# Fitting a minibinder to the helices of DinB

A protein surface that mixes charged and oily side chains asks two things of a binder. The nonpolar patches need covering with groups of the right shape, and any charge hidden along the way needs a partner to replace the water it loses. The bacterial damage-inducible protein DinB presents such a surface, mostly on helices, and this run approached it with a 72-residue minibinder. Everything said here about binding, structures and outcomes alike, was computed rather than measured.

Target sequence: MREIIIRNMKDRFNVLNELAKSLTQEQFCSKLDVPKSKSVEEHLWCIIGARESYFRALLAGQWQGFHCSLADDSDQSNYERALQETQARFDRVLCDVHWSESTEKLLASLYEHEVMHEGQMIRLVYGLGLEMPQSSQWA

Starting binder: GAEELIEAVLEEFADDPAFRKHLLRHYEAYLAIAEFYRKSPDLSSEEVEERIERLEEAFMDFIEAEAERKRN

A model of the two together, with the target as the first chain:
């Protein structure tokens, strides 16, 4: 399980980095005209916050609550940096985890959360008349 | 369910090996996590059922979103 999840997480880092960089500020903050629509910005806030929170939980061996480092007034460049920082931190975190039933559950939860947001973001991006980056095709 | 969905989508995109590989990697992760939850000594039957239901929901939504993306 663990190695399968790690590979899948790594496969998607580049697509999110490229997406955050490629959008105009207006596109980055745009929503669909449907109930409960979230923007790319809002989805990435959740993804970044979950990466940071689950990395902390993995190192501690237990959930320690959710916290996202991005403030409400963060701009698009702050999101780009946070995506890159969490990507770089992932490998370092994995080296320091004491693997157990509990930490494997936390890793699974991180994957599930990110996949949920990515599915919704794919619908959003195409609903706005945009395209996902080509790196989303790499397995 | 999840098996029926992935089979239908893979058949629809039979001519796109890279996309099929991409979807199958996610299906592999889904199966591995579901098996891990079912075999966990620390999860109650109710917790296992809740986790698998949420996992399946996230997986199926992702596969449907990807399929719609490829259809344009």

The binder met DinB through its helix 2, its helix 3 and the loop between them. Each trial mutated the best binder so far, called the reference, and was compared with it. Mutations were carried forward only when they improved on it.

## Helix 2 and the target's first helix

Trial 1 combined R to Y at position 25, F to H at 36 and R to K at 69, and the predicted effect was strongly negative. Binder R25 had formed a salt bridge with target D11, F36 had rested against target M1, E101, E104 and K105, and R69 had reached target I122 and M132. The variant could not be placed reliably, so no single mutation could be blamed.

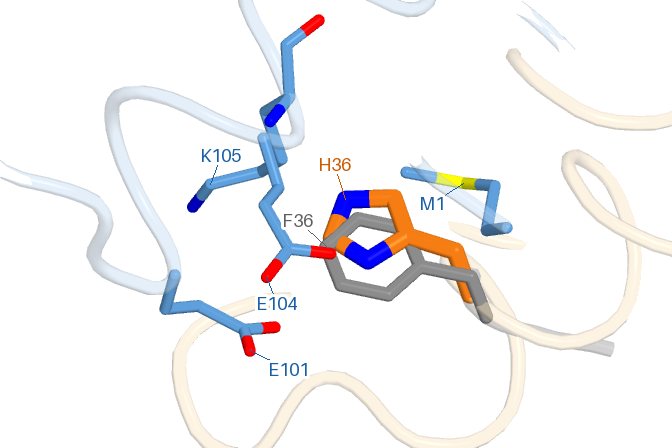
F to H at position 36, laid onto the earlier pose near target M1, E101, E104 and K105, with the old side chain gray, the new one orange and target residues blue. Each close-up shows one of several predicted models, with close polar atoms joined by dashes; the description keeps to bonds found in a majority of the models.

Trial 2 changed K to F at position 21, E to L at 28 and E to D at 64, with a large negative predicted effect. Binder F21 lost the lysine's contact with target A139. L28 gave up a salt bridge to target R7 and only grazed target I4, while the shorter D64 no longer paired with target R123. Leaving those arginines with fewer partners may have been costly.

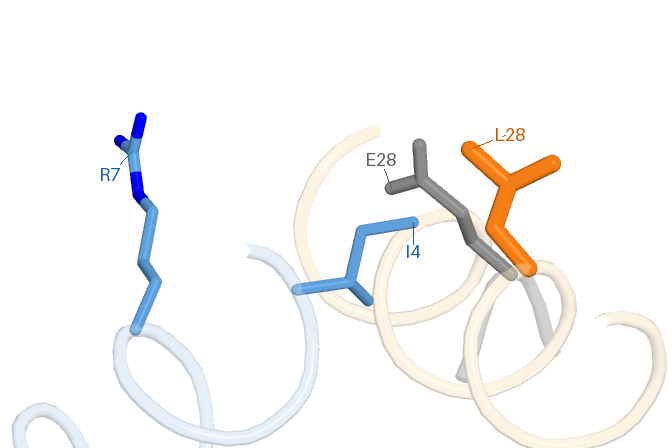
E to L at position 28, beside target I4 and R7.

Trial 3 made one mutation, I to F at position 33. Its predicted effect was sharply negative. The isoleucine had nestled among target M1, I5, A108 and Y111, and with phenylalanine no dependable complex emerged. Both side chains are hydrophobic, which suggests that shape mattered here.

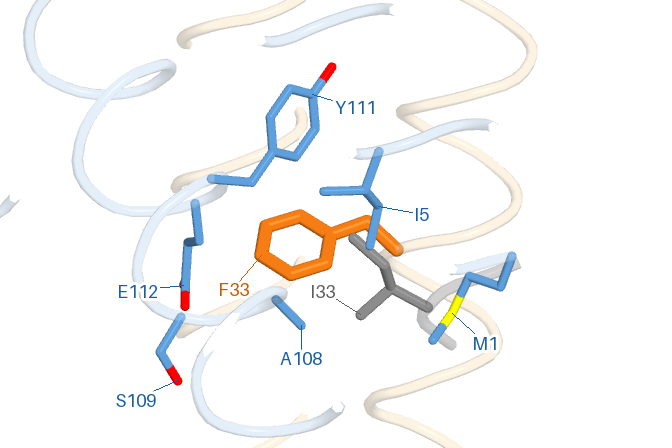
I to F at position 33, among target M1, I5, A108 and Y111.

Trial 4, A to L at position 29, had a strongly negative predicted effect. Alanine had touched target Y111, and leucine also reached target I4, I5 and N8. Its neighbors lost ground, however: binder R25 dropped its backbone hydrogen bond to target N8, A32 left target M1, and I33 left target A108. The extra bulk probably propped the helices apart.

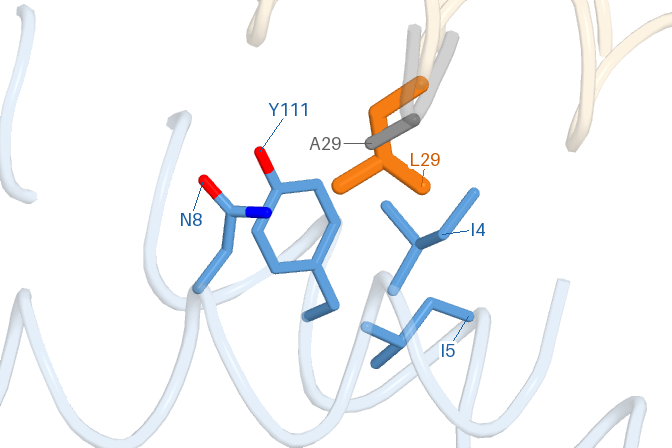
A to L at position 29, with target I4, I5, N8 and Y111.

In trial 5, A to R at position 29 came with S to V at 40 and A to V at 65, and the predicted effect was heavily negative. The variant's placement was uncertain. Valine could not supply the hydrogen bond from binder S40 to target E101, and the other mutations enlarged alanines lying against target Y111 and against target G119, I122 and R123. Crowding was plausible but untested on its own.

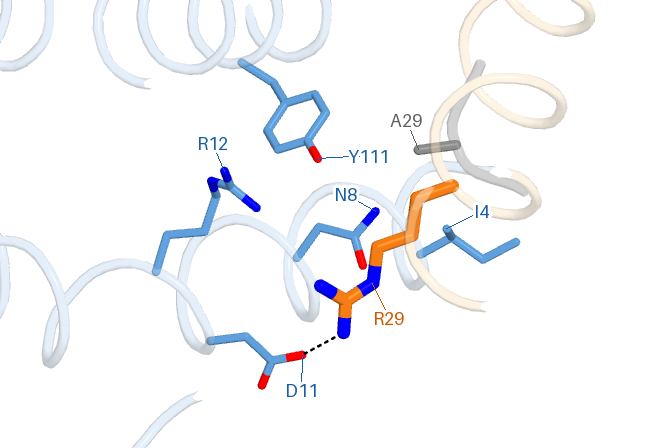
A to R at position 29, near target N8, D11, R12 and Y111.

## The connecting loop and its flanking helices

Trial 6 introduced F to M at position 36, P to K at 41 and D to Q at 61. The predicted effect was positive. The flexible binder M36 stayed against target M1, E104 and K105 but left E101, which gained hydrogen bonds involving the backbone at binder K41 and D42. Removing proline frees a backbone NH, which may have helped. Binder Q61 traded the aspartate's bonds to target R123 for a hydrogen bond to the backbone of target M116. Credit could not be divided, and all three mutations entered the new reference.

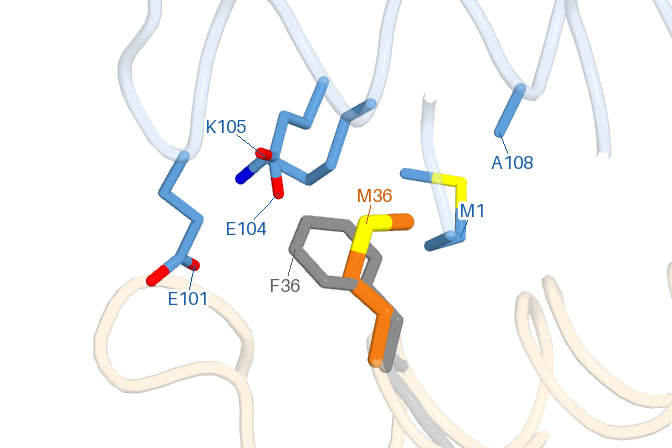
F to M at position 36, beside target M1, E101, E104 and K105.

For trial 7, with F to V at position 19, E to F at 28 and L to Y at 55, the predicted effect was negative by a wide margin. Binder V19 settled against target W138, and Y55 added target Y111 to its existing contact with E112. But binder F28 could not pair with target R7, and the loop's backbone bonds to target E101 disappeared. These polar losses may have outweighed the added packing.

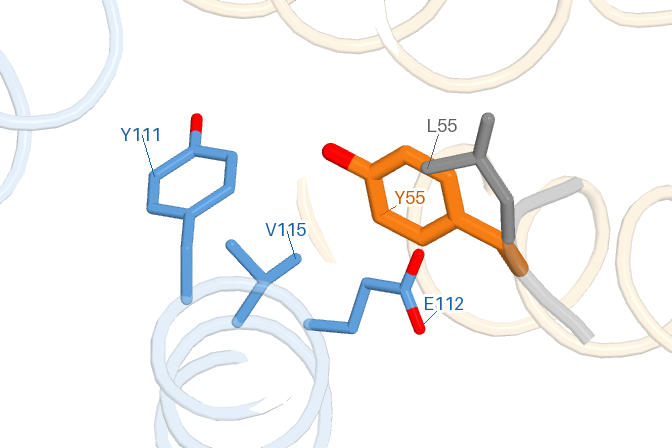
L to Y at position 55, near target Y111, E112 and V115.

Trial 8 brought together R to Y at position 25, L to R at 55 and A to Y at 58, for a large negative predicted effect. No trustworthy pose resulted. The mutations removed the charge facing target D11, put a charge where leucine had met target E112, and placed a ring where alanine had met target M116. Any of these might have disrupted the fit.

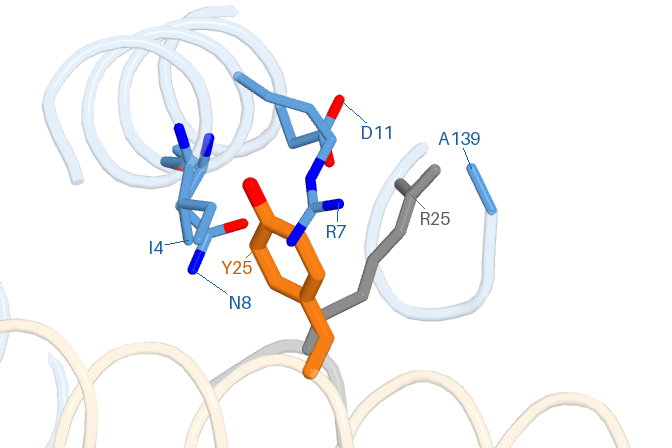
R to Y at position 25, laid onto the earlier pose near target R7, N8 and D11.

## Helix 2 around target I4 and R7

Trial 9 tested R to H at position 25, E to D at 28 and A to I at 32. The predicted effect was strongly negative, and the binder found no clear position. Histidine is mostly neutral and aspartate is short, so the salt bridges to target D11 and R7 may both have suffered. Isoleucine also added bulk where alanine had faced target M1.

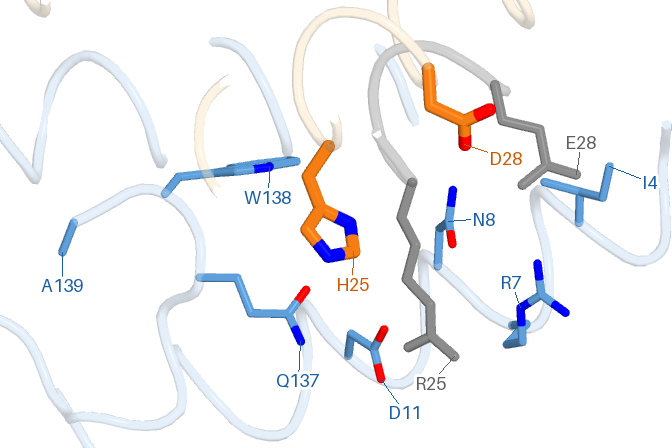
R to H at position 25 and E to D at 28, near target I4, R7, N8 and D11.

Trial 10 applied A to L at position 29 to the updated reference, with a strongly negative predicted effect. Leucine again spread across target I4, I5, N8 and Y111, while binder R25 lost its contacts with target R7 and N8, and E28 slipped off target I4. The same result in a second background strengthened the case that space here was tight.

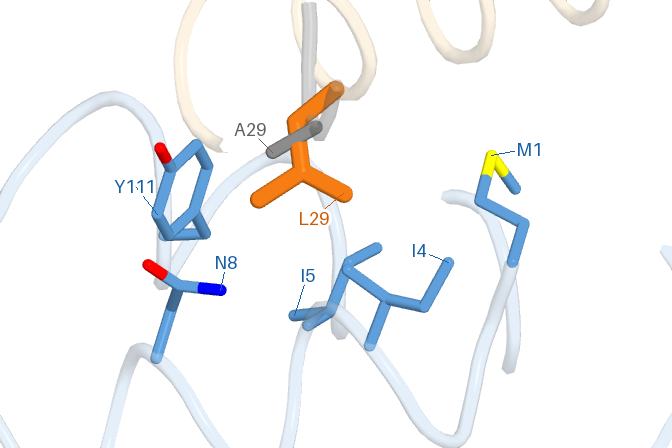
A to L at position 29, among target M1, I4, I5, N8 and Y111.

## Helix 3 and the loop before it

Changing Q to R at position 61 in trial 11 had a large negative predicted effect. The hydrogen bond to the backbone of target M116 vanished, and the new arginine only brushed target R123. Both aspartate and glutamine had been accommodated here, so repulsion between positive charges was a reasonable explanation.

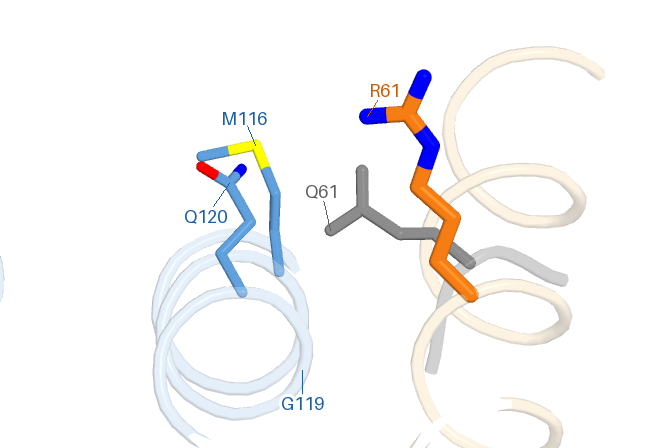
Q to R at position 61, near target M116, G119 and Q120.

Trial 12 paired R to L at position 25 with two loop mutations, S to N at 40 and D to Y at 42. Its predicted effect was deeply negative. The binder adopted a different pose, with L25 against target E101 and S102, N40 against target C46, and Y42 by target K38, E42 and W45. Losing the original polar links to target D11 and E101 may have let it move.

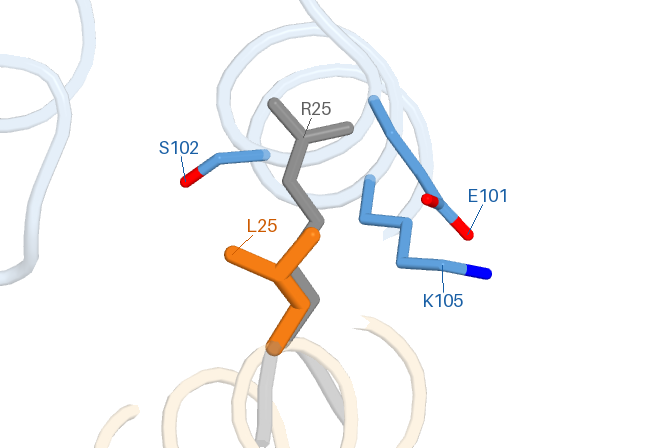
R to L at position 25, with the old binder laid onto the new pose near target E101, S102 and K105.

Trial 13 changed L to Y at position 43, and the predicted effect was strongly negative. Tyrosine kept leucine's contact with target K105, and binder S40 and D42 gained polar bonds to that lysine. Yet the backbone bonds to target E101 were lost, and binder M36 left target E104. The ring apparently shifted the loop into a poorer arrangement.

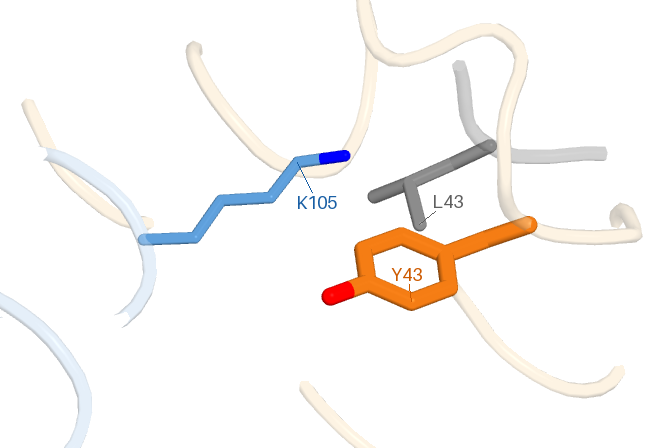
L to Y at position 43, against target K105.

## The polar stretch of helix 2

In trial 14, R to Y at position 25, H to F at 26 and F to L at 62 produced a large negative predicted effect. Binder Y25 retained contact with target R7 and N8 but had no salt bridge to D11. F26 lay against target R12 without histidine's hydrogen bond to target Y111. On helix 3, the smaller L62 held target V115 but lost E118 and I122, so the cost may have been spread over both helices.

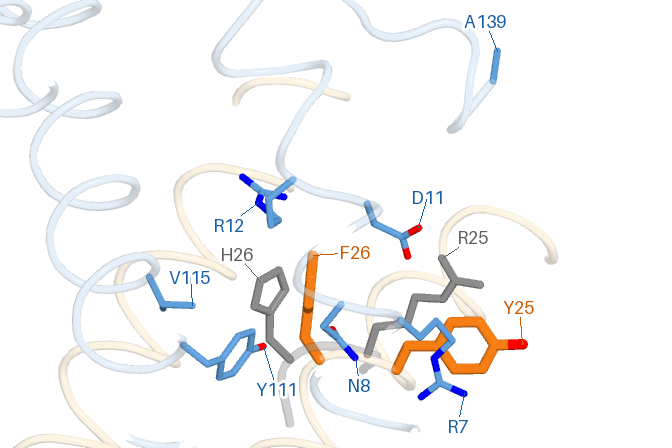
R to Y at position 25 and H to F at 26, near target R7, N8, D11, R12 and Y111.

Trial 15 swapped K to E at position 21, and the predicted effect was essentially neutral. Neither side chain held a lasting contact with DinB, which probably explains why the charge reversal mattered so little. The reference stayed as it was.

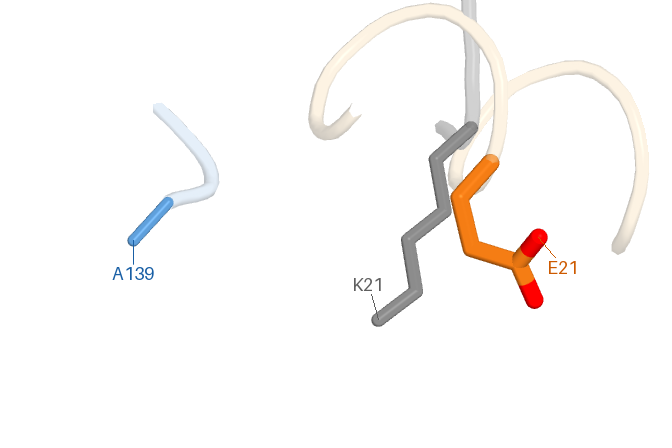
K to E at position 21, with target A139.

Trial 16 made H to Q at position 26, K to H at 41 and N to L at 72, with a negative predicted effect. Binder Q26 hydrogen-bonded to target N8 as well as Y111, H41 kept the backbone bond to target E101, and L72 remained against target Y126. Although binder I33 lost target M1, the contacts offered no clear explanation.

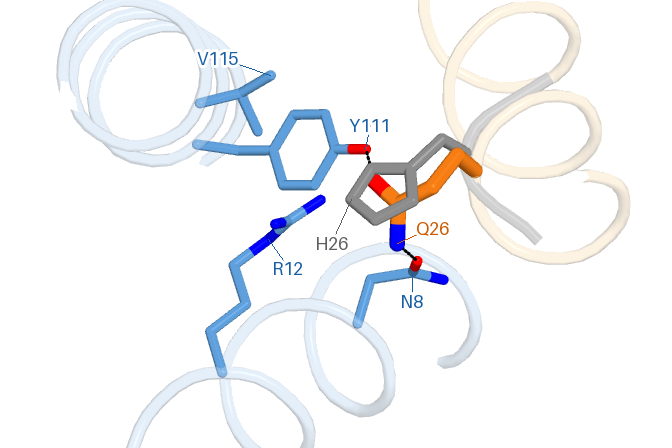
H to Q at position 26, near target N8, R12 and Y111.

The lone mutation in trial 17, E to K at position 28, had a strongly negative predicted effect. Glutamate had leaned on target I4 and paired with target R7, and with lysine the complex could no longer be modelled with confidence. Replacing an attraction with a likely repulsion fitted the earlier trials here, all of which had removed or shortened the acidic side chain.

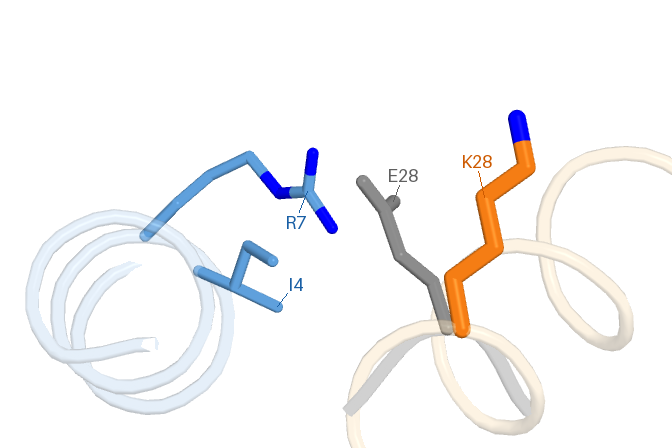
E to K at position 28, laid onto the earlier pose beside target I4 and R7.

## The middle of helix 2 and the end of helix 3

Trial 18 changed I to L at position 33. The predicted effect was large and negative. Leucine kept target I5, A108 and Y111 but exchanged the nonpolar M1 for the charged E112, and binder Q61 lost its bond to target M116. Since leucine and isoleucine are isomers, this site appeared sensitive to where the side chain branches.

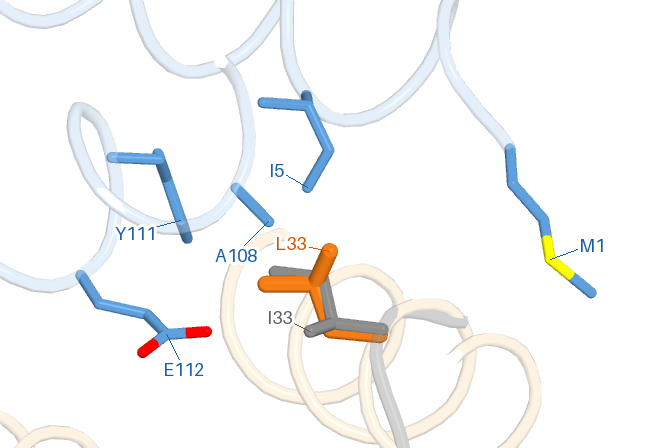
I to L at position 33, among target M1, I5, A108, Y111 and E112.

Trial 19 changed E to V at position 68, and its predicted effect was positive. Glutamate had formed a salt bridge with target R123, whereas valine nestled against both R123 and target Y126. A nonpolar group covering that arginine and ring may be worth more than an ion pair competing with water. The gain came even though binder Q61 lost its bond to target M116, and F62 and R69 left target I122. This mutation was kept.

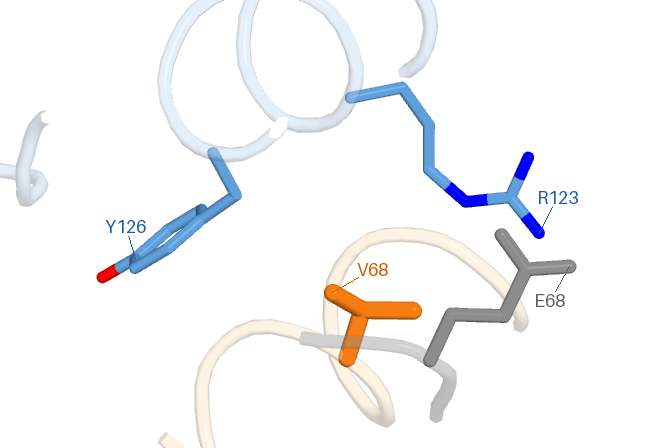
E to V at position 68, against target R123 and Y126.

## What DinB wants from a binder

The best design overall came from trial 19 and carried F to M at position 36, P to K at 41, D to Q at 61 and E to V at 68. It was predicted to be far better than the start, with a confidently modelled interface.

Final binder: GAEELIEAVLEEFADDPAFRKHLLRHYEAYLAIAEMYRKSKDLSSEEVEERIERLEEAFMQFIEAEAVRKRN

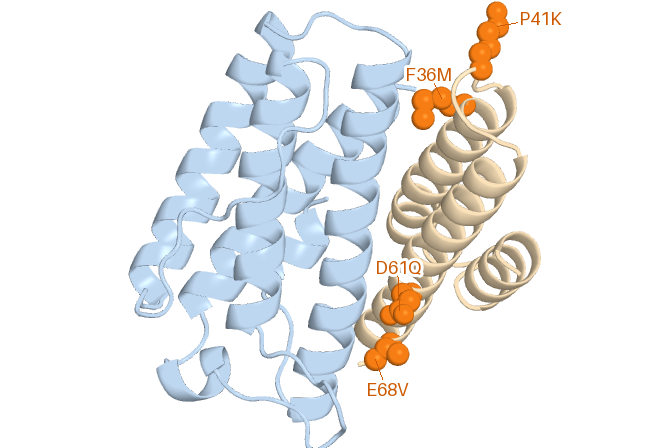
The whole final complex, with the target pale blue, the binder pale orange and side chains that differ from the start as orange spheres.

On binder helix 2, the predictions favor isoleucine at 33 among target M1, I5, A108 and Y111, a small alanine at 29, and glutamate at 28 opposite target R7. They also support arginine at 25 facing target D11 and a hydrogen-bonding histidine at 26 by target Y111, though neither was mutated alone. Further along, they favor leucine at 43 against target K105, and the combination of methionine at 36 with a loop able to hydrogen-bond to target E101.

On binder helix 3, the favored design sets alanines at 58 and 65 against target M116 and G119, phenylalanine at 62 over target V115, and a compact nonpolar side chain at 68 against target R123 and Y126. The predictions argue against positive charge at 28 or 61, extra bulk at 29 or 43, and reshaping the side chain at 33, even when a substitution reaches more of the target.